# Mutating a minibinder against the DUF4351 domain-containing protein of Romeriopsis navalis

Target sequence: MTTIMIYKFSTLSRQEVEKMLGIEDSLQNTRFYQEAKAEGEYARSQSLVMRLLNKKIGNLNPKATEAIGQLDINQLDDLAIALLSFESIEDLNTWLKQHQ

Starting binder: SLKLRKLVFAQVLKQNPEKKFKNKKKVEILKELFKDAGSPVSDKVKEIVITYEDKGGGDFNIFVNGKKLSKKEIDAIVSNSIILKVIIALIMQ

Computed backbone of the complex, before any changes:
Amino acid sequence: MTTIMIYKFSTLSRQEVEKMLGIEDSLQNTRFYQEAKAEGEYARSQSLVMRLLNKKIGNLNPKATEAIGQLDINQLDDLAIALLSFESIEDLNTWLKQHQ
Amino acid sequence: SLKLRKLVFAQVLKQNPEKKFKNKKKVEILKELFKDAGSPVSDKVKEIVITYEDKGGGDFNIFVNGKKLSKKEIDAIVSNSIILKVIIALIMQ
Repeated sequence: MTTIMIYKFSTLSRQEVEKMLGIEDSLQNTRFYQEAKAEGEYARSQSLVMRLLNKKIGNLNPKATEAIGQLDINQLDDLAIALLSFESIEDLNTWLKQHQ
Repeated sequence: SLKLRKLVFAQVLKQNPEKKFKNKKKVEILKELFKDAGSPVSDKVKEIVITYEDKGGGDFNIFVNGKKLSKKEIDAIVSNSIILKVIIALIMQ
């Protein structure tokens, strides 16, 4: 059943792609050693998201910057995808309110 | 793993066998992604093309202003989960 459904899959939705890639990010191997690595990955992801937002909607005010700094890594990933549809700072503010 | 990420990327590209990015905002997004992956990209990028290649060995290629990226450069891009997710989202728009 499951194998047949995989082969019938002719078009991947965005959500399905994100789910498949997210499964690979499992923390099952070396939890505590990965904590230091995850902190470095967070800083890189935050820097990248801030640069993408700057390219998409311009300079961010300190309030938005602070709010983004409070997001966890999964929320940053979600923001990185969502920002592709942003047209203004209003869209960012709306997103942030929904993802406190 | 890199192998799974390449497989997923190839499947998306099979549905979009040639995706050309000429829009300035989209090109700037891709440039930031490639720079973050450690792939040096010129400031004068006007277009980026991502293709599915139907011959053995390689399933996809990335071209920046018509210049094909190396396997090492492509692997660096695909190996980063957030970068790959954003590229796929751009392709599927």

All structures and binding changes here are computer predictions, not laboratory measurements.

## Lysine 85 to glutamate

The binder's Lys85, in helix 4, touches target Leu21 and forms salt bridges with Asp25 and Asp77. Relative to the starting design, our first baseline, this candidate is predicted to bind worse. No reliable complex emerges, probably because the acidic partners repel glutamate.

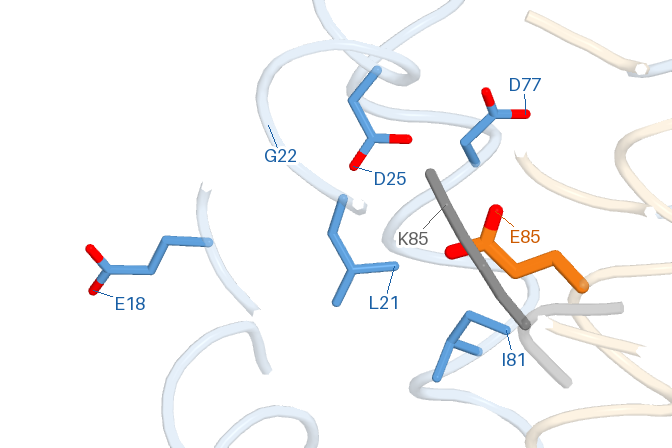
Lysine 85 to glutamate near target Asp25 and Asp77, with the old side chain gray, the new one orange and target residues blue. These views use one predicted model apiece and draw its polar contacts as dashes; only those that persist from model to model count as bonds in the text.

## Serine 1 to alanine, glutamate 28 to glutamine

The binder's Ser1 hydrogen-bonds through its backbone to target Glu24, while Glu28, in helix 2, pairs with target Lys55. With both mutations in place, the binder is predicted to underperform the baseline. Its placement becomes uncertain. Neutral glutamine cannot form the salt bridge, a plausible cause, though neither mutation is tested alone.

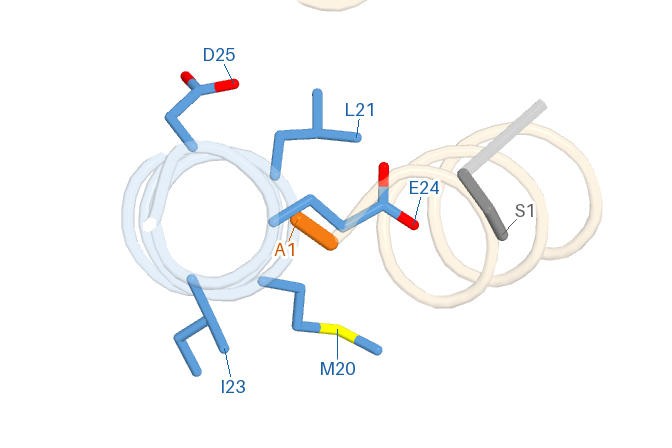
Serine 1 to alanine, overlaid on the baseline pose near target Glu24.

## Glutamate 32 to histidine, alanine 89 to proline

Glu32, in binder helix 2, lies against target Arg51, Leu52 and Lys55, bridging to the arginine. Ala89, in helix 4, touches target Ile81. When these mutations are introduced, predicted binding declines. No dependable pose remains. Histidine gives up the negative charge and proline tends to break helices, so either could be responsible.

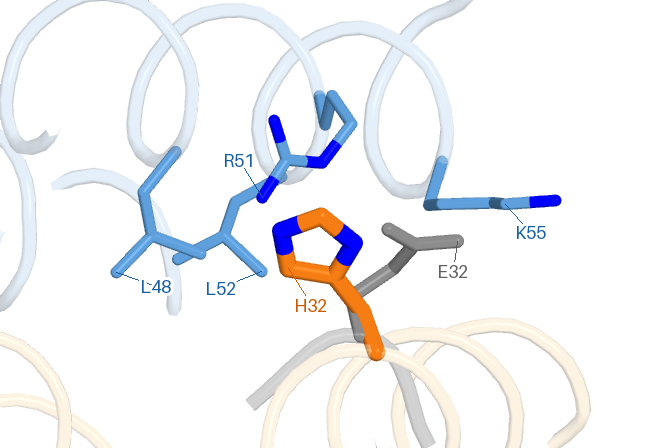
Glutamate 32 to histidine, overlaid on the baseline pose near target Arg51, Leu52 and Lys55.

## Lysine 85 and valine 86 to tyrosine

Beside the salt-bridging Lys85, the binder's Val86 rests against target Ala80 and Leu84. As a variant of the baseline, the double tyrosine is a weaker predicted binder. It finds no convincing position, perhaps because a useful charge disappears and the rings crowd the target helix.

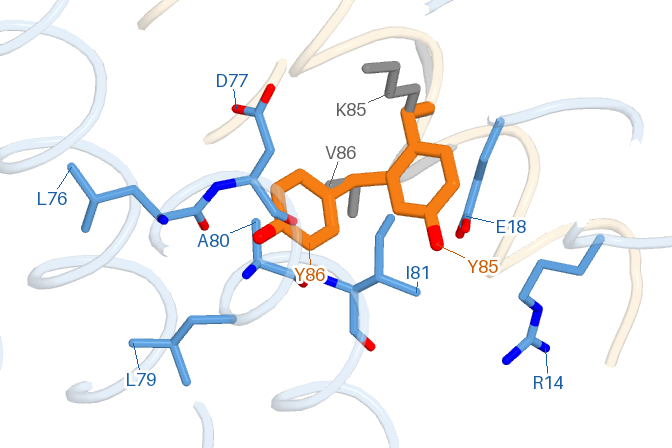
Tyrosines at 85 and 86, overlaid on the baseline pose near target Asp77, Ala80 and Ile81.

## Arginine 5 to tyrosine, asparagine 80 to aspartate

Arg5, in binder helix 1, pairs with target Glu24, and the loop residue Asn80 grazes target Arg44. Swapping in both mutations is expected to leave a weaker binder. The modelled complex is unreliable. Losing the arginine's salt bridge may contribute, but the two effects cannot be separated.

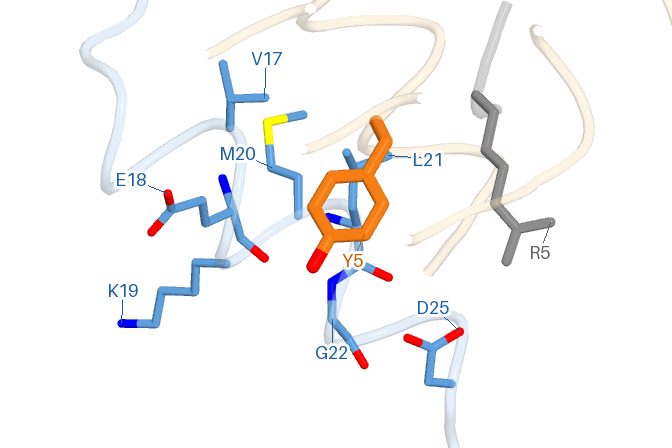
Arginine 5 to tyrosine, overlaid on the baseline pose near target Leu21 and Asp25.

## Aspartate 36 to glutamate

Asp36, in binder helix 2, contacts target Leu48 and forms a salt bridge with Arg51. The mutation lengthens this side chain, and the binder's predicted grip tightens. Glu36 keeps those contacts and adds a salt bridge and a backbone hydrogen bond to target Arg44. The extra methylene probably lets the acid reach both arginines. Elsewhere, binder Lys25 engages target Lys56, while binder Ile82 loses touch with target Asp77. This candidate becomes the baseline.

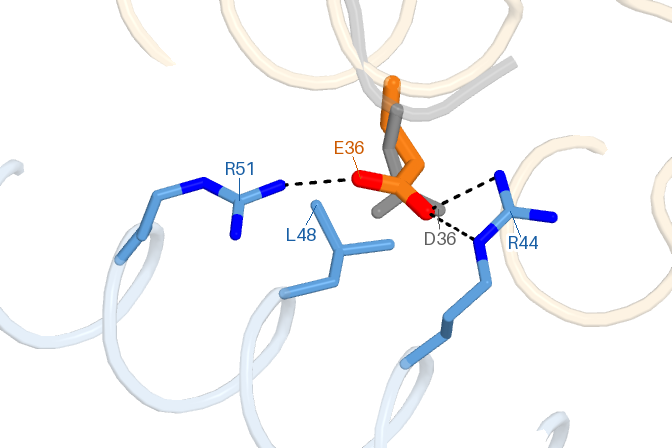
Aspartate 36 to glutamate beside target Arg44, Leu48 and Arg51.

## Valine 8 to isoleucine, glutamine 11 to methionine

In binder helix 1, Val8 brushes target Val17 and Met20, and Gln11 contacts target Phe9. Relative to the baseline, this candidate is predicted to bind worse. Ile8 now meets target Leu21 and Met11 meets target Leu12. These pairings look chemically reasonable and do not explain the decline.

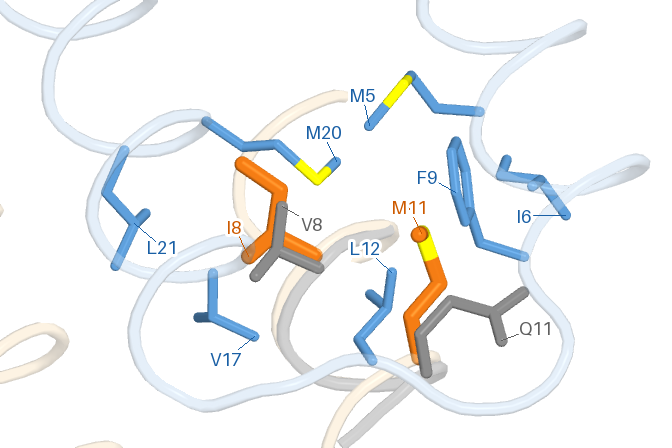
Valine 8 to isoleucine and glutamine 11 to methionine near target Phe9, Leu12 and Leu21.

## Lysine 6 to tyrosine, valine 8 to threonine

The binder's Lys6 has no lasting target contact, and Val8 only skims target Val17 and Met20. With these mutations in place, the binder is predicted to outperform the baseline. Tyr6 makes no steady contact either, Thr8 touches target Leu21, and binder Lys25 stops packing against target Lys56. Isoleucine also reached Leu21, so that contact hardly explains the gain. Both mutations carry forward.

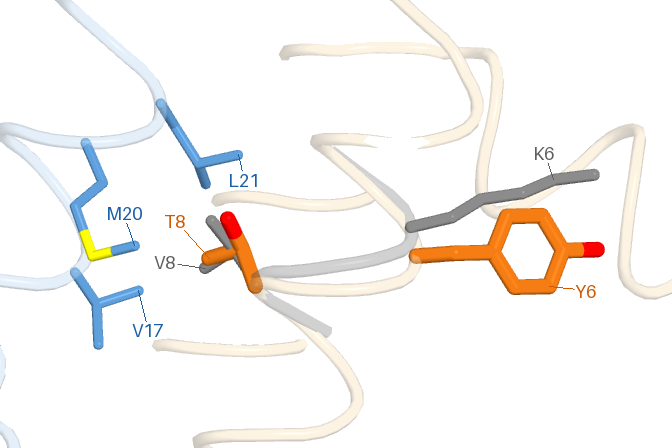
Lysine 6 to tyrosine and valine 8 to threonine, with target Val17, Met20 and Leu21.

## Leucine 4 to isoleucine, leucine 84 to arginine

Leu4, in binder helix 1, contacts target Glu24, while Leu84, in helix 4, lightly touches target Leu21. When both are mutated, predicted binding declines sharply. Neither replacement holds a target contact, and the binder shifts. Its Lys22 pairs with target Glu87 and its Lys25 rests against Lys56, but its Glu28 loses the bridge to Lys55. Arginine may disturb packing that leucine supported.

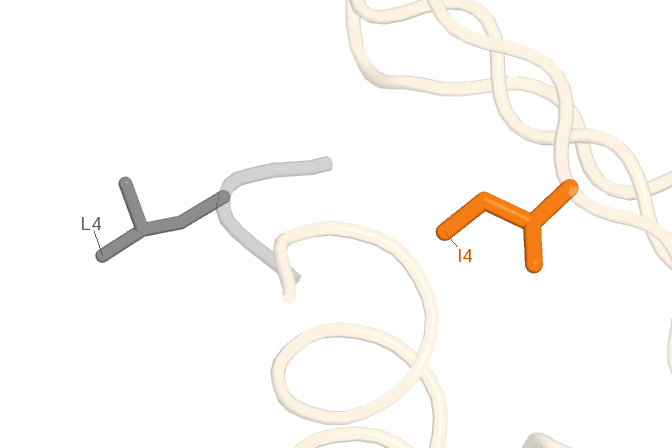
Leucine 4 to isoleucine, with the old binder overlaid on the new pose and no target residue close enough to show.

## Glutamate 36 to arginine, isoleucine 88 to phenylalanine

The binder's Glu36 contacts target Leu48 and pairs with Arg51, while Ile88, in helix 4, touches target Val17. As a variant of the baseline, this candidate is a far weaker predicted binder. It has no trustworthy pose. Repulsion between Arg36 and the target's arginines is a likely cause, although the bulkier Phe88 may contribute.

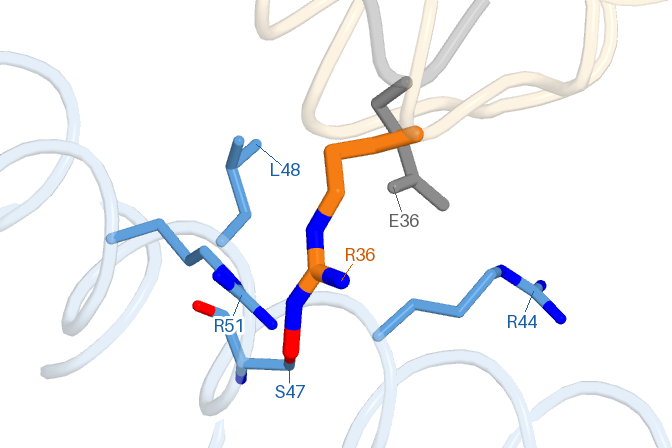
Glutamate 36 to arginine near target Arg44, Leu48 and Arg51.

## Glutamine 11 to leucine, isoleucine 29 to tyrosine

The binder's Gln11 here contacts target Tyr7 and Leu12, and Ile29, in helix 2, sits against target Leu52. Swapping in both mutations is expected to leave a much weaker binder. No reliable complex forms. Tyrosine may be too large for this hydrophobic contact, but Leu11 could share the blame.

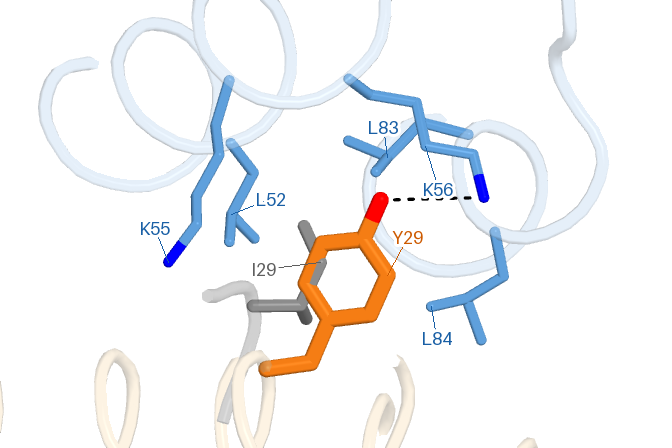
Isoleucine 29 to tyrosine near target Leu52, Lys56 and Leu84.

## Leucine 4 to isoleucine

The binder's Leu4, which touches target Glu24, is now mutated alone. The predicted grip stays about as it was, and the baseline is retained. Ile4 makes no steady contact, so the Glu24 contact seems dispensable. This points to leucine 84 to arginine as the main cause of the earlier pair's large decline.

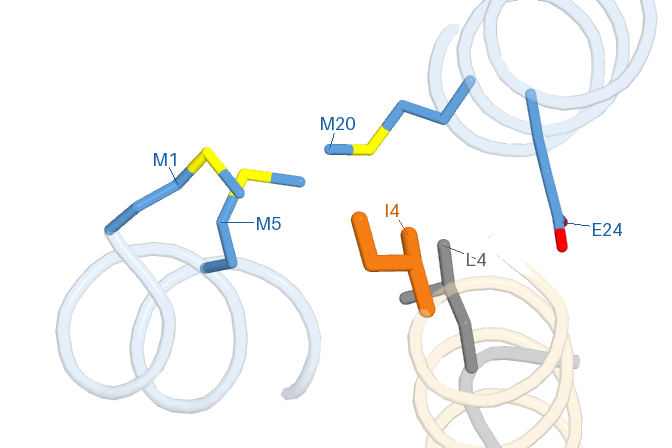
Leucine 4 to isoleucine near target Met20 and Glu24.

## Glutamine 15 to asparagine, asparagine 23 to aspartate

Gln15, in binder helix 1, touches target Thr11 and Leu12 and hydrogen-bonds to the latter's backbone. The binder's loop residue Asn23 has no lasting contact. Relative to the baseline, this candidate is predicted to bind better. Neither new residue steadily touches the target. Instead, binder Ile29 gains target Lys56 and Leu84, and binder Lys25 regains packing against Lys56, while binder Ala89 leaves target Ile81. The benefit may be indirect, through better seating of helix 2. Both mutations join the baseline.

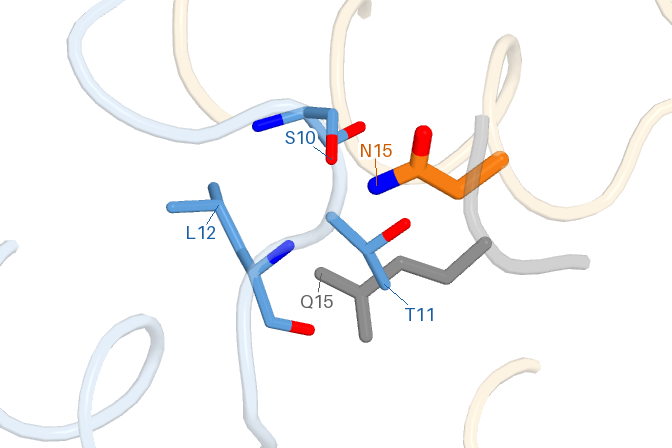
Glutamine 15 to asparagine near target Ser10, Thr11 and Leu12.

## Glutamate 28 to aspartate, lysine 85 to alanine

The binder's Glu28 forms a salt bridge with target Lys55, as its Lys85 does with target Asp77. With both shortened, the binder is predicted to underperform the baseline. Asp28 still touches Lys55 and Ala85 meets target Ile81, but both bridges vanish. The pose shifts, and binder Ile29 loses target Leu84. Aspartate seems too short here, and alanine offers no charge.

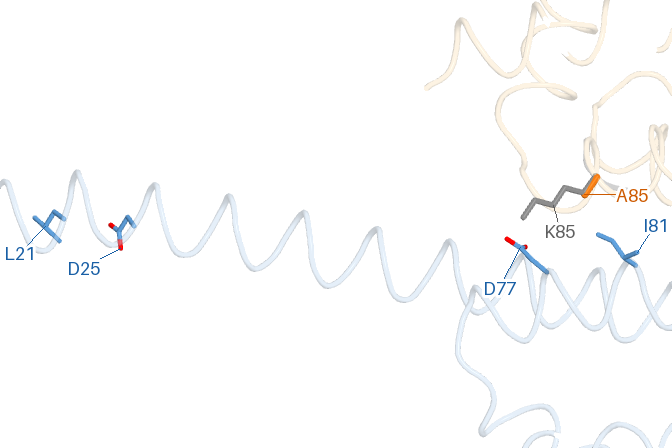
Lysine 85 to alanine near target Asp25, Asp77 and Ile81.

## Threonine 8 to serine, asparagine 15 to glutamine

Neither helix 1 residue steadily contacts the target in the current baseline. When these mutations are introduced, predicted binding declines. Ser8 and the restored Gln15 make no lasting contacts either. Binder Ala89 regains target Ile81, but binder Ile29, Ser81 and Ile82 lose their contacts with target Leu84, Asp77 and Ser45, respectively. Again, the effect appears indirect.

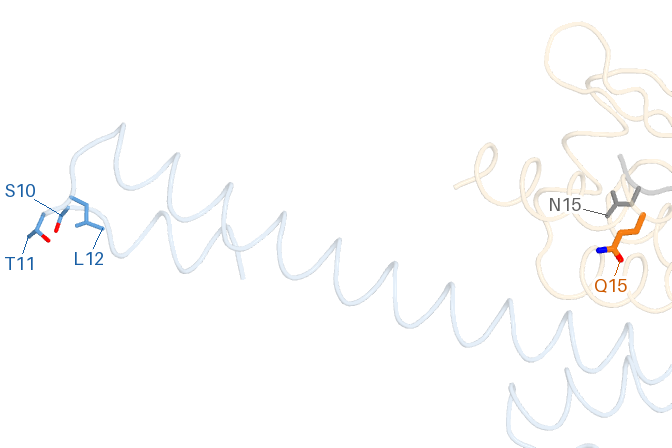
Asparagine 15 to glutamine near target Ser10, Thr11 and Leu12.

## Glutamate 28 to aspartate, isoleucine 29 to arginine

The binder's Glu28 pairs with target Lys55, and Ile29 nestles against target Leu52, Lys56 and Leu84. As a variant of the baseline, this candidate is a much weaker predicted binder. Its placement is uncertain. Arginine probably fits poorly among leucines and lysines, and Asp28 may again forfeit the salt bridge.

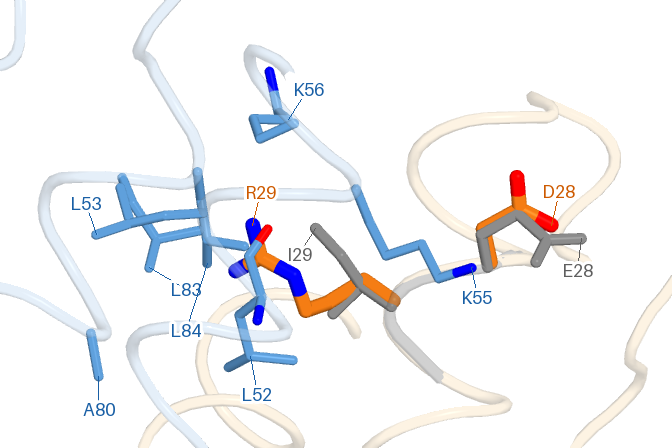
Glutamate 28 to aspartate and isoleucine 29 to arginine, overlaid on the baseline pose near target Leu52, Lys55 and Lys56.

## What the target asks of a binder

The best design carries Tyr6, Thr8, Asn15, Asp23 and Glu36, and is predicted to bind far better than the start.

Final binder: SLKLRYLTFAQVLKNNPEKKFKDKKKVEILKELFKEAGSPVSDKVKEIVITYEDKGGGDFNIFVNGKKLSKKEIDAIVSNSIILKVIIALIMQ

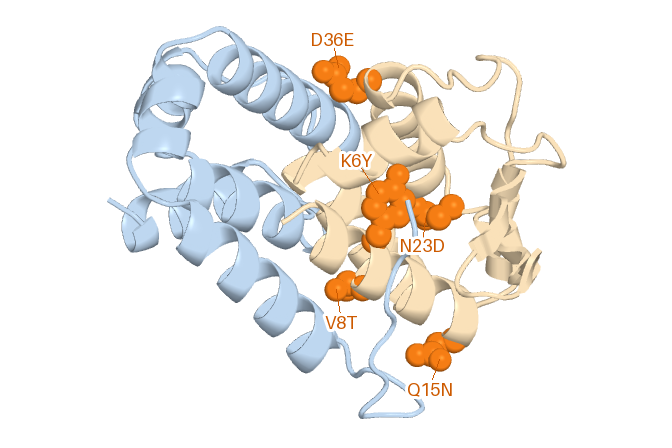
The final complex, with the target pale blue, the binder pale orange and the mutated side chains as orange spheres.

Binder helices 2 and 4 carry the confidently modelled interface. The predictions favor glutamates at binder positions 28, 32 and 36, long enough to reach target Lys55, Arg51 and Arg44. They also favor Lys85 and Ser81 opposite target Asp77, while binder Lys25 hydrogen-bonds to the backbone of target Lys56. Aliphatic side chains at binder positions 29, 33, 82, 86 and 90 cover target Leu48, Leu52, Ala80 and Leu84.

The predictions discourage removing or reversing the salt-bridge charges, shortening those glutamates, and introducing tyrosine at 29 or 86, arginine at 29 or 84, or proline at 89, though most of this evidence comes from paired mutations. Helix 1 appears to matter indirectly, and giving it more hydrophobic side chains brings no predicted gain.